# Designing an antibody Fv against an XRE family regulator

The starting design is an antibody Fv that sits against a bacterial XRE family transcriptional regulator, mostly through its light chain. All structures and binding outcomes here are computed, not measured.

Target: MKLYGYRGKSNISGLRIRQARVKRKFSQEDLAKKLQLIGLDITQKTISNIENGNRIVPDYELQFYAKVLQVGILWLLGMTDDKS

Starting design: VH: QVQLQQSGADLVRPGASVKLSCTASGFIITGDWMHWVKQRPEQGLEWIGRINVKKGEIKYAPKFQDKATLTADTSSNTAYLQLSSLTSEDTAVYYCGRNQALDSWGQGTTLTVSS VL: DIVMTQSQKLMSTSVGDRVSITCKASQIVSTDIAWYQQKPGQSPKPLIYLADILYTGVPDRFTGSGSGTDFTLTINNVQSDDLADYFCLQVNMDPYTFGAGTKLELK

The two are predicted to dock like this:
């Protein structure tokens, strides 16, 4: 269920999550496993939905993506071109 | 803050069983993997297994499958390691650890098996 | 089982040096490696997870690198407080397996 929309998407970070994942040569399944190892219980299917803009990304999830993908939260949000 | 408090040192006879405890504070064990690790001076660190109460899953290293039993009590926020049919090979320090890449360790419990 | 090999059991160093401790997996483990520091009579202290992510509160003179089978823990500007045993751990597949450790001591 989509409770919020922003320019036709359920999130703004999904595109950069995909970009960072591909650059690190992780499959969506790899990313899901690494997130689970650090305490975010999330599936490959959910990552696919996030990356396609079809699932809301709560603010507390952003720190996990940033850590595993080694990028800054502001970069994930598109607020800077500086990945750090 | 996350803390894992383990039960005190124990001296037991060969052939007996022992149950070591690991009580968590600063988080609830139900939603995490709790691990157990054995350390001996000459043999180093050996992973025993892990338990996740929410998922209902327990995994053992093969060499500990017939030696160790992992349980947990969610009401006391405590994980347990039971060791059966004790021998001198079971003399070691035993650690519990939290599943975020074993990001928190208990202080260790020294078990001595002596006749 | 995946064997984690730390080829150097003992490394001698001086305060201020740069030291690299290596860990080699017998099979590909992606980046699913953690590093720990242990001092006598103490439990292991986590340093690094997922090969290169620093655990909160660990000084940034510790760094991790590697992927696949070859991993390195680097300590820049070694301090006397860094003299300890260092272990790697693979968490890629069960059973989880530790390296045998590398002791870092003063020359």

Numbering is sequential along each chain. Binder residues are labelled heavy or light.

The light chain surrounds a helical patch of the target, where charged Lys33 and Lys34 adjoin hydrophobic Leu37 and Ile38. CDR-L2 also reaches target Arg24, Val68 and Gln70, while the heavy chain meets target Ile38 and Asp41. Each step modifies the baseline, the best design so far.

## Step 1: light Asp32→Gln

Light Asp32, in CDR-L1, forms salt bridges with target Lys33 and Lys34. Does binding rise with glutamine here?

Prediction: No, it falls sharply, and no reliable pose emerges. Glutamine is longer and uncharged, so it probably pairs less well with the lysines.

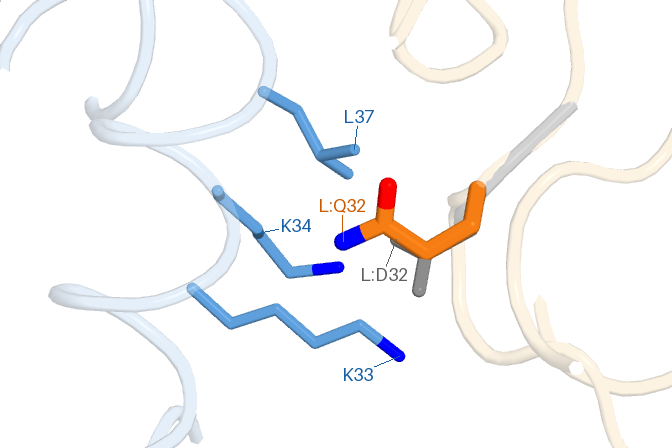
Light Asp32→Gln overlaid on the baseline pose, with the old side chain gray, the new one orange, and target Lys33, Lys34 and Leu37 blue. These views use one predicted model apiece and draw its polar contacts as dashes; the description keeps to bonds found in a majority of the models.

## Step 2: heavy Gln100→Ile, light Asp32→Ser

Heavy Gln100, in CDR-H3, rests against target Ile38 and hydrogen-bonds to its backbone. Light Asp32 pairs with both target lysines. Estimate whether these substitutions improve, impair or maintain binding.

Prediction: They likely impair it severely, leaving the Fv's placement uncertain. Isoleucine cannot make the side-chain hydrogen bond and serine lacks the charge, so either could be responsible.

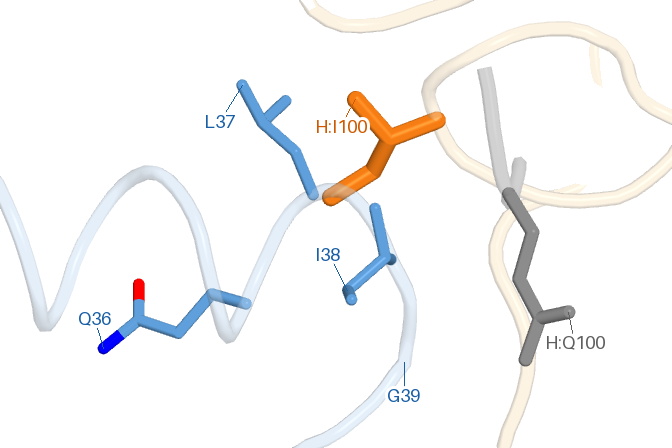
Heavy Gln100→Ile overlaid on the baseline pose, near target Leu37 and Ile38.

## Step 3: light Leu50→Met

Light Leu50, in CDR-L2, lies against target Lys34 and Val68. Indicate whether methionine raises, lowers or preserves binding.

Prediction: It lowers binding greatly, with no dependable pose. Both residues are hydrophobic, which suggests that leucine's branched shape matters.

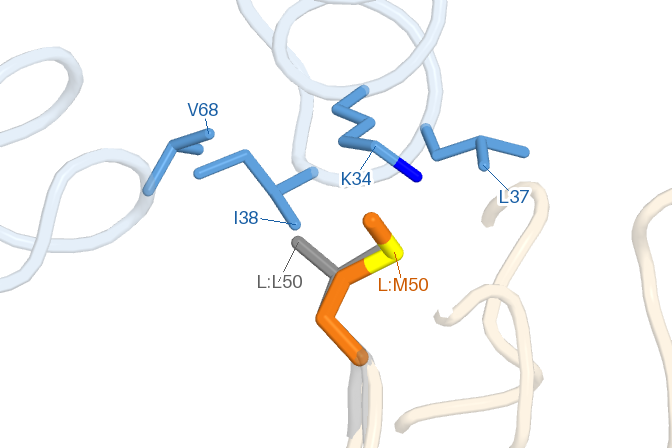
Light Leu50→Met overlaid on the baseline pose, near target Lys34 and Val68.

## Step 4: light Asp32→Glu, light Leu50→Tyr

Light Asp32 pairs with target Lys33 and Lys34, and light Leu50 contacts target Lys34 and Val68. Are glutamate and tyrosine an upgrade?

Prediction: No, they are a large downgrade, and the complex is unresolved. The charge survives, so added bulk at either position is a plausible cause.

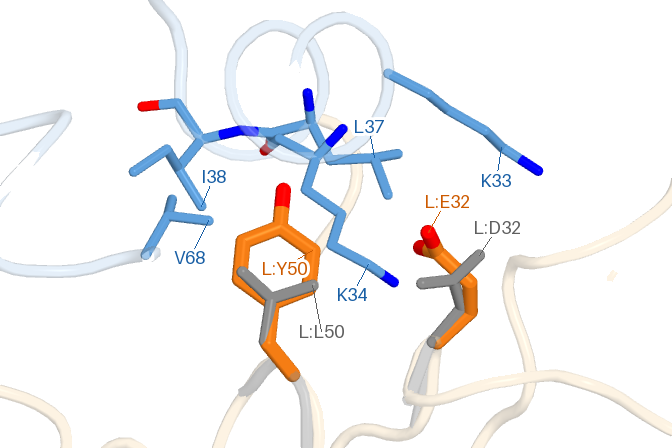
Light Asp32→Glu and Leu50→Tyr overlaid on the baseline pose, near target Lys33, Lys34 and Val68.

## Step 5: light Ser30→Asp, light Asn92→Leu

Light Ser30, in CDR-L1, hydrogen-bonds to target Lys34. Light Asn92, in CDR-L3, bonds through its backbone to target Lys33. Is the variant a stronger or weaker binder?

Prediction: Weaker, with no trustworthy pose. Leucine may suit these polar surroundings poorly, but its effect cannot be separated from the aspartate's.

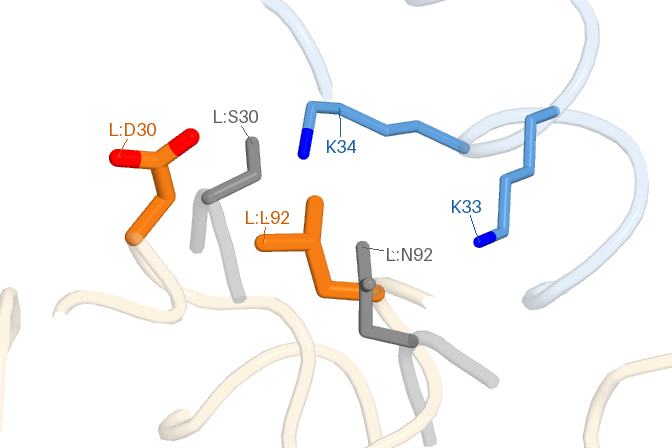
Light Ser30→Asp and Asn92→Leu beside target Lys33 and Lys34.

## Step 6: light Asp52→Asn

Light Asp52, in CDR-L2, forms a salt bridge with target Arg24 and a hydrogen bond with target Gln70. Is asparagine likely to strengthen binding?

Prediction: Yes, and it enters the baseline. Light Asn52 only grazes target Gln70, while light Ile53 gains contact with target Lys67. Giving up the salt bridge may let the loop settle more favorably.

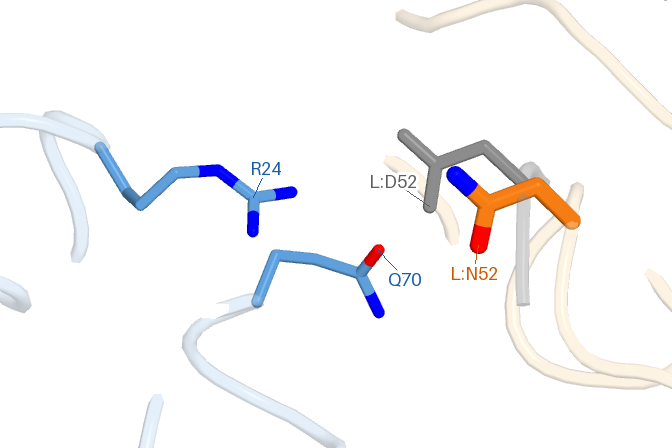
Light Asp52→Asn beside target Arg24 and Gln70.

## Step 7: heavy Lys55→His, light Asn92→Thr

Heavy Lys55, in CDR-H2, forms a salt bridge with target Asp41, and the backbone of light Asn92 bonds to target Lys33. Determine whether binding rises after these substitutions.

Prediction: No, it falls steeply, and the pose is uncertain. Histidine, shorter and mostly neutral, probably cannot hold the salt bridge, though threonine may also disturb CDR-L3.

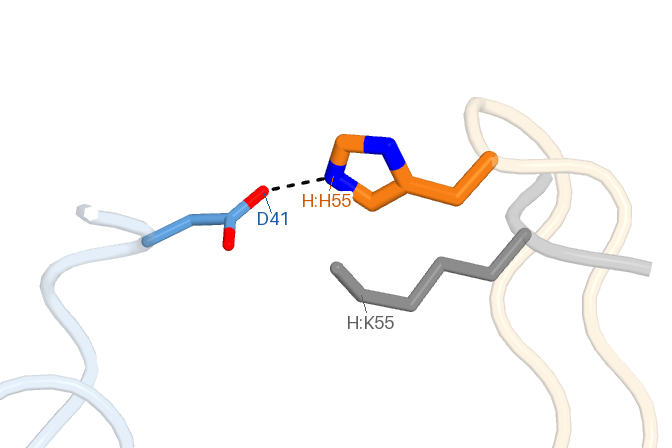
Heavy Lys55→His beside target Asp41.

## Step 8: light Ser30→Asp, light Asp32→Asn

Light Ser30 hydrogen-bonds to target Lys34. In this baseline, light Asp32 pairs with that lysine and touches target Leu37. Does moving the charge improve, impair or maintain binding?

Prediction: It likely maintains binding, and the baseline stays. Light Asp30 takes over the salt bridge, while light Asn32 hydrogen-bonds to target Lys34 and still touches target Leu37, now joined by light Leu50. The lysine apparently accepts a charged partner from either position.

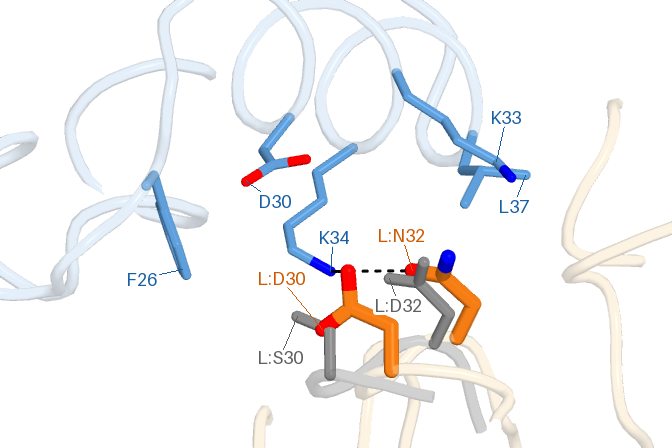
Light Ser30→Asp and Asp32→Asn near target Lys33, Lys34 and Leu37.

## Step 9: light Tyr49→Asn, light Val91→Leu

Light Tyr49, in the framework, lies against target Ile38 and Lys67. Light Val91, in CDR-L3, contacts target Leu37. Indicate whether the pair raises, lowers or preserves binding.

Prediction: It raises binding greatly, and both substitutions carry forward. Light Asn49 hydrogen-bonds to the backbone of target Leu37. Light Leu91 touches that leucine and bonds through its own backbone to target Lys33. Heavy Gln100 gains contact with target Gln36, and light Leu50 with target Leu37. A closer fit around this leucine may explain the shared gain.

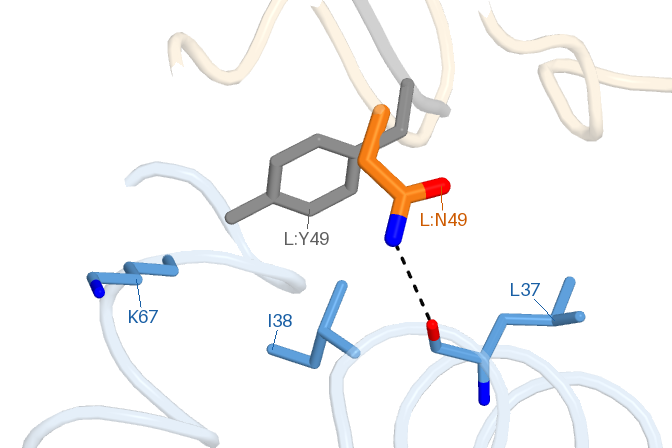
Light Tyr49→Asn beside target Leu37, Ile38 and Lys67.

## Step 10: heavy Lys55→Val, light Thr31→Gly, light Ile53→Ala

Heavy Lys55 pairs with target Asp41, light Thr31 in CDR-L1 hydrogen-bonds to target Lys34, and light Ile53 in CDR-L2 contacts target Lys67. Are smaller side chains an upgrade?

Prediction: No, they are a major downgrade, without a credible pose. Each substitution removes a contacting group, and the losses may add up.

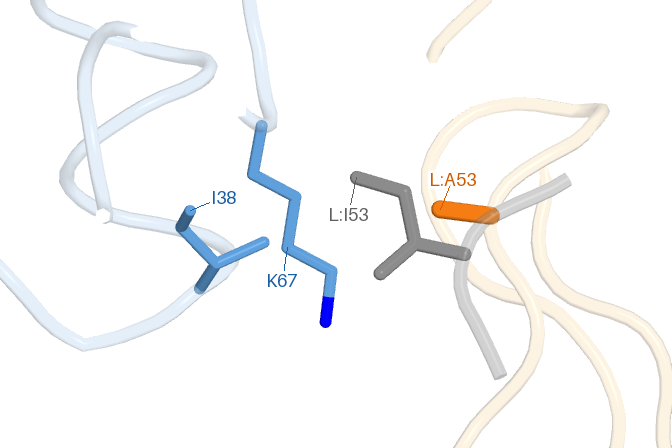
Light Ile53→Ala beside target Ile38 and Lys67.

## Step 11: heavy Ala101→Phe, light Ser30→Ala, light Asn92→Pro

Heavy Ala101, in CDR-H3, just brushes target Leu37. Light Ser30 bonds to target Lys34, and the light Asn92 backbone to target Lys33. Is this variant stronger or weaker?

Prediction: Much weaker, and it cannot be placed reliably. Phenylalanine's bulk, the lost hydroxyl and proline's constrained backbone are all possible causes.

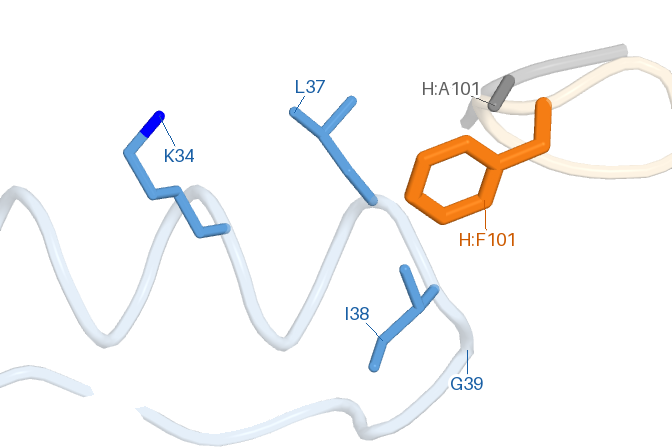
Heavy Ala101→Phe near target Leu37 and Ile38.

## Step 12: light Asp32→Lys

Light Asp32 forms a salt bridge with target Lys34 and touches target Leu37. Is lysine likely to strengthen binding?

Prediction: No, it probably weakens binding drastically, and no clear pose emerges. A long, positive side chain would likely be repelled by the target's lysines.

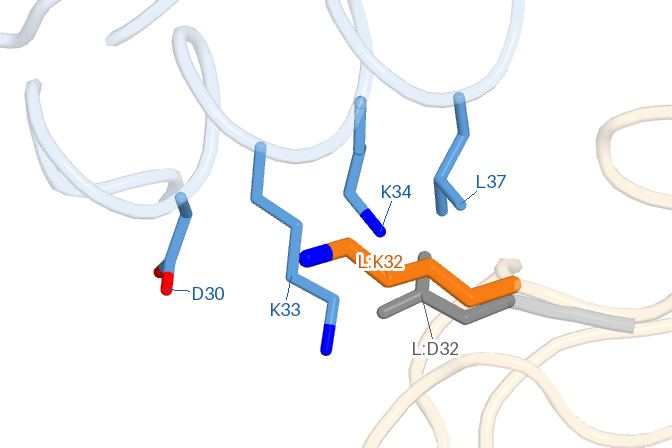
Light Asp32→Lys overlaid on the baseline pose, near target Lys33, Lys34 and Leu37.

## Step 13: light Asn49→Asp

Light Asn49 hydrogen-bonds to the backbone of target Leu37. Determine whether binding rises with aspartate.

Prediction: No, it drops sharply, leaving the pose in doubt. Aspartate is similar in size but cannot donate a hydrogen bond to a backbone carbonyl, and its charge is probably costly beside this hydrophobic patch.

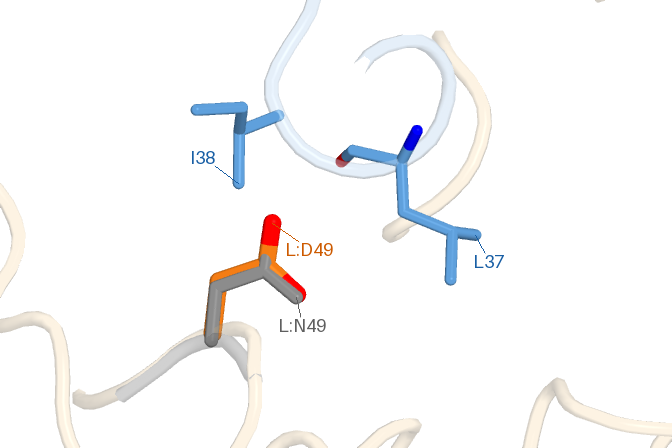
Light Asn49→Asp overlaid on the baseline pose, near target Leu37 and Ile38.

## Step 14: light Asn49→Thr, light Leu91→Ile

Light Asn49 bonds to the backbone of target Leu37. Light Leu91 touches that leucine and bonds to target Lys33. Estimate whether the substitutions improve, impair or maintain binding.

Prediction: They likely impair it. Light Thr49 scarcely reaches target Ile38, and light Ile91 keeps only the contact with target Leu37. Heavy Gln100 loses target Gln36, although light Asp32 gains a salt bridge with target Lys33. The lost hydrogen bonds may outweigh that gain.

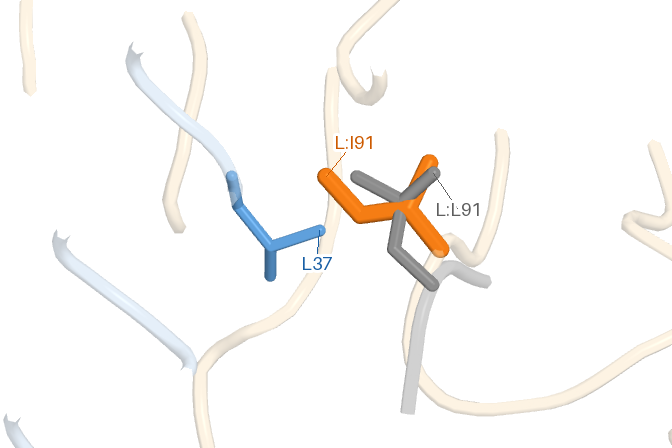
Light Leu91→Ile beside target Leu37.

## Step 15: heavy Gly31→Asn, heavy Glu57→Lys, light Ile53→Leu

Heavy Gly31 in CDR-H1 and heavy Glu57 in CDR-H2 have no lasting contact with the target. Light Ile53 rests against target Lys67. Does this set raise, lower or preserve binding?

Prediction: It raises binding, and all three join the baseline. Light Leu53 still meets target Lys67, and neither heavy residue engages the target steadily. The contacts do not explain the improvement.

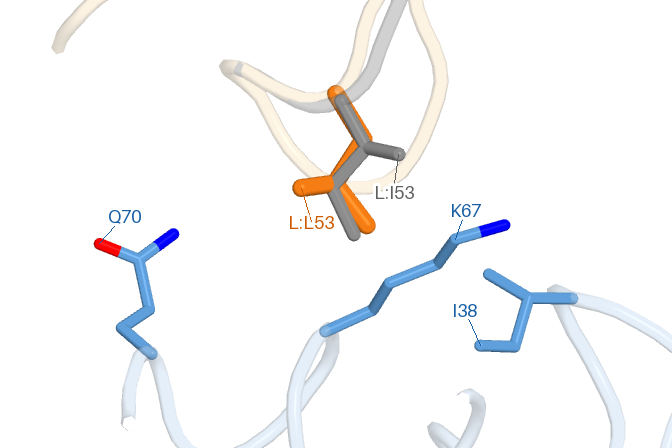
Light Ile53→Leu beside target Ile38, Lys67 and Gln70.

## Step 16: heavy Ala101→Leu, light Met93→Ser

Heavy Ala101 grazes target Leu37, and light Met93, in CDR-L3, lightly brushes target Lys33. Is this pair an upgrade?

Prediction: No, it is a large downgrade. Heavy Leu101 reaches target Leu37 and Ile38, and light Leu53 gains target Gln70, but light Ser93 holds no contact. Light Thr31 and Asn49 lose their hydrogen bonds, and heavy Gln100 leaves target Gln36. The added bulk may displace its neighbors.

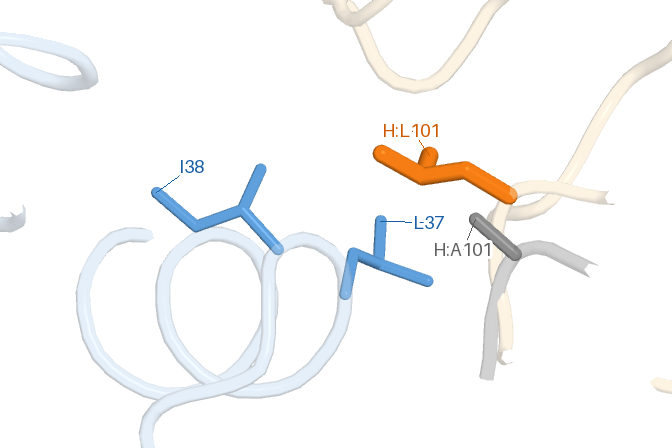
Heavy Ala101→Leu beside target Leu37 and Ile38.

## Step 17: heavy Thr30→Ala, heavy Ala101→Leu

Heavy Thr30, in CDR-H1, has no consistent target contact, and heavy Ala101 only skims target Leu37. Is this variant stronger or weaker than the baseline?

Prediction: Much weaker. Heavy Leu101 again meets target Leu37 and Ile38, while light Asn49 loses its hydrogen bond and heavy Gln100 loses target Gln36. The repeated pattern suggests that heavy Leu101 conflicts with the arrangement light Asn49 needs.

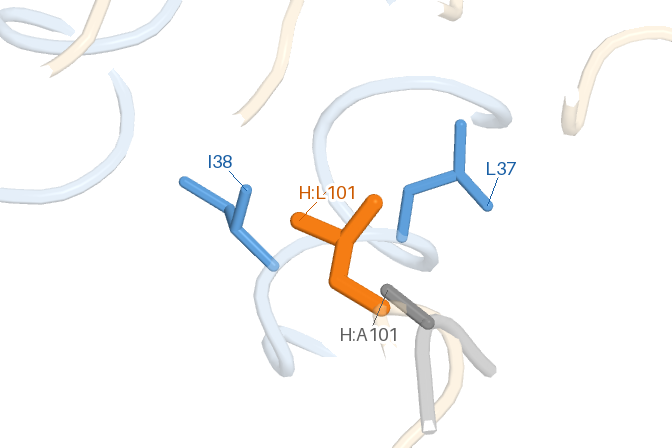
Heavy Ala101→Leu with target Leu37 and Ile38.

## Step 18: heavy Ala101→Leu, light Asn49→Tyr

Heavy Ala101 grazes target Leu37, whose backbone bonds to light Asn49. Are leucine and tyrosine likely to strengthen binding?

Prediction: Yes, and both are kept. Heavy Leu101 covers target Leu37 and Ile38, light Tyr49 lies against target Ile38, and light Leu53 gains target Gln70. Heavy Gln100 loses target Gln36, light Leu50 loses target Leu37, and light Asn92 no longer bonds to target Lys33.

Tyrosine does not rely on the hydrogen bond that asparagine made, so it probably accommodates the larger heavy-chain residue. The value of a substitution can thus depend on its partner.

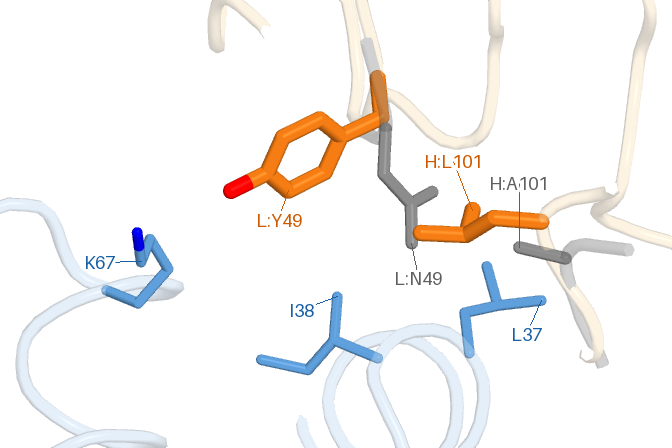
Heavy Ala101→Leu and light Asn49→Tyr beside target Leu37, Ile38 and Lys67.

## The resulting design

The best design comes from step 18: VH: QVQLQQSGADLVRPGASVKLSCTASGFIITNDWMHWVKQRPEQGLEWIGRINVKKGKIKYAPKFQDKATLTADTSSNTAYLQLSSLTSEDTAVYYCGRNQLLDSWGQGTTLTVSS VL: DIVMTQSQKLMSTSVGDRVSITCKASQIVSTDIAWYQQKPGQSPKPLIYLANLLYTGVPDRFTGSGSGTDFTLTINNVQSDDLADYFCLQLNMDPYTFGAGTKLELK

It is predicted to bind far better than the start, with a confidently modelled interface. It carries heavy Gly31→Asn, Glu57→Lys and Ala101→Leu, with light Asp52→Asn, Ile53→Leu and Val91→Leu. Light position 49 is back to its original tyrosine.

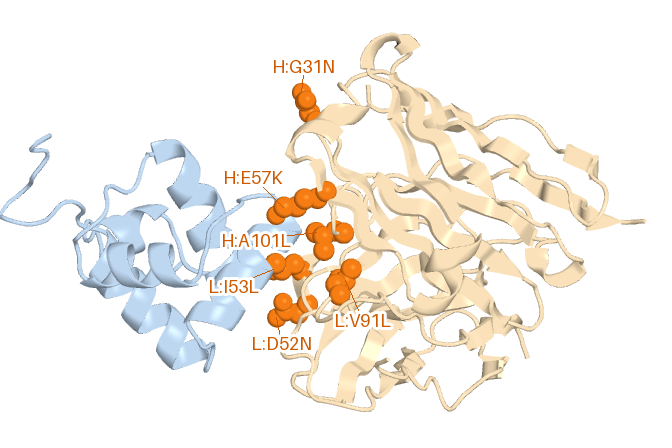
The final complex, with the target pale blue, the binder pale orange and side chains that differ from the start as orange spheres.

## What this target wants

The predictions favor hydrophobic cover over target Leu37 and Ile38, supplied by light Leu91, light Tyr49 and heavy Leu101, with heavy Gln100 alongside. Heavy Leu101 appears favorable only in the variant with light Tyr49.

At target Lys34, they favor a short acidic partner, light Asp32, supported by the hydroxyls of light Ser30 and Thr31 and the branched side chain of light Leu50. At the edges, they favor positive heavy Lys55 opposite target Asp41, neutral light Asn52 bonding to target Gln70, and hydrophobic light Leu53 against target Lys67 and Gln70.

Single substitutions argue against glutamine or lysine at light 32, methionine at light 50 and aspartate at light 49. Combined ones argue, less directly, against replacing heavy Lys55 or light Asn92, and against pairing a bulky heavy 101 with light Asn49.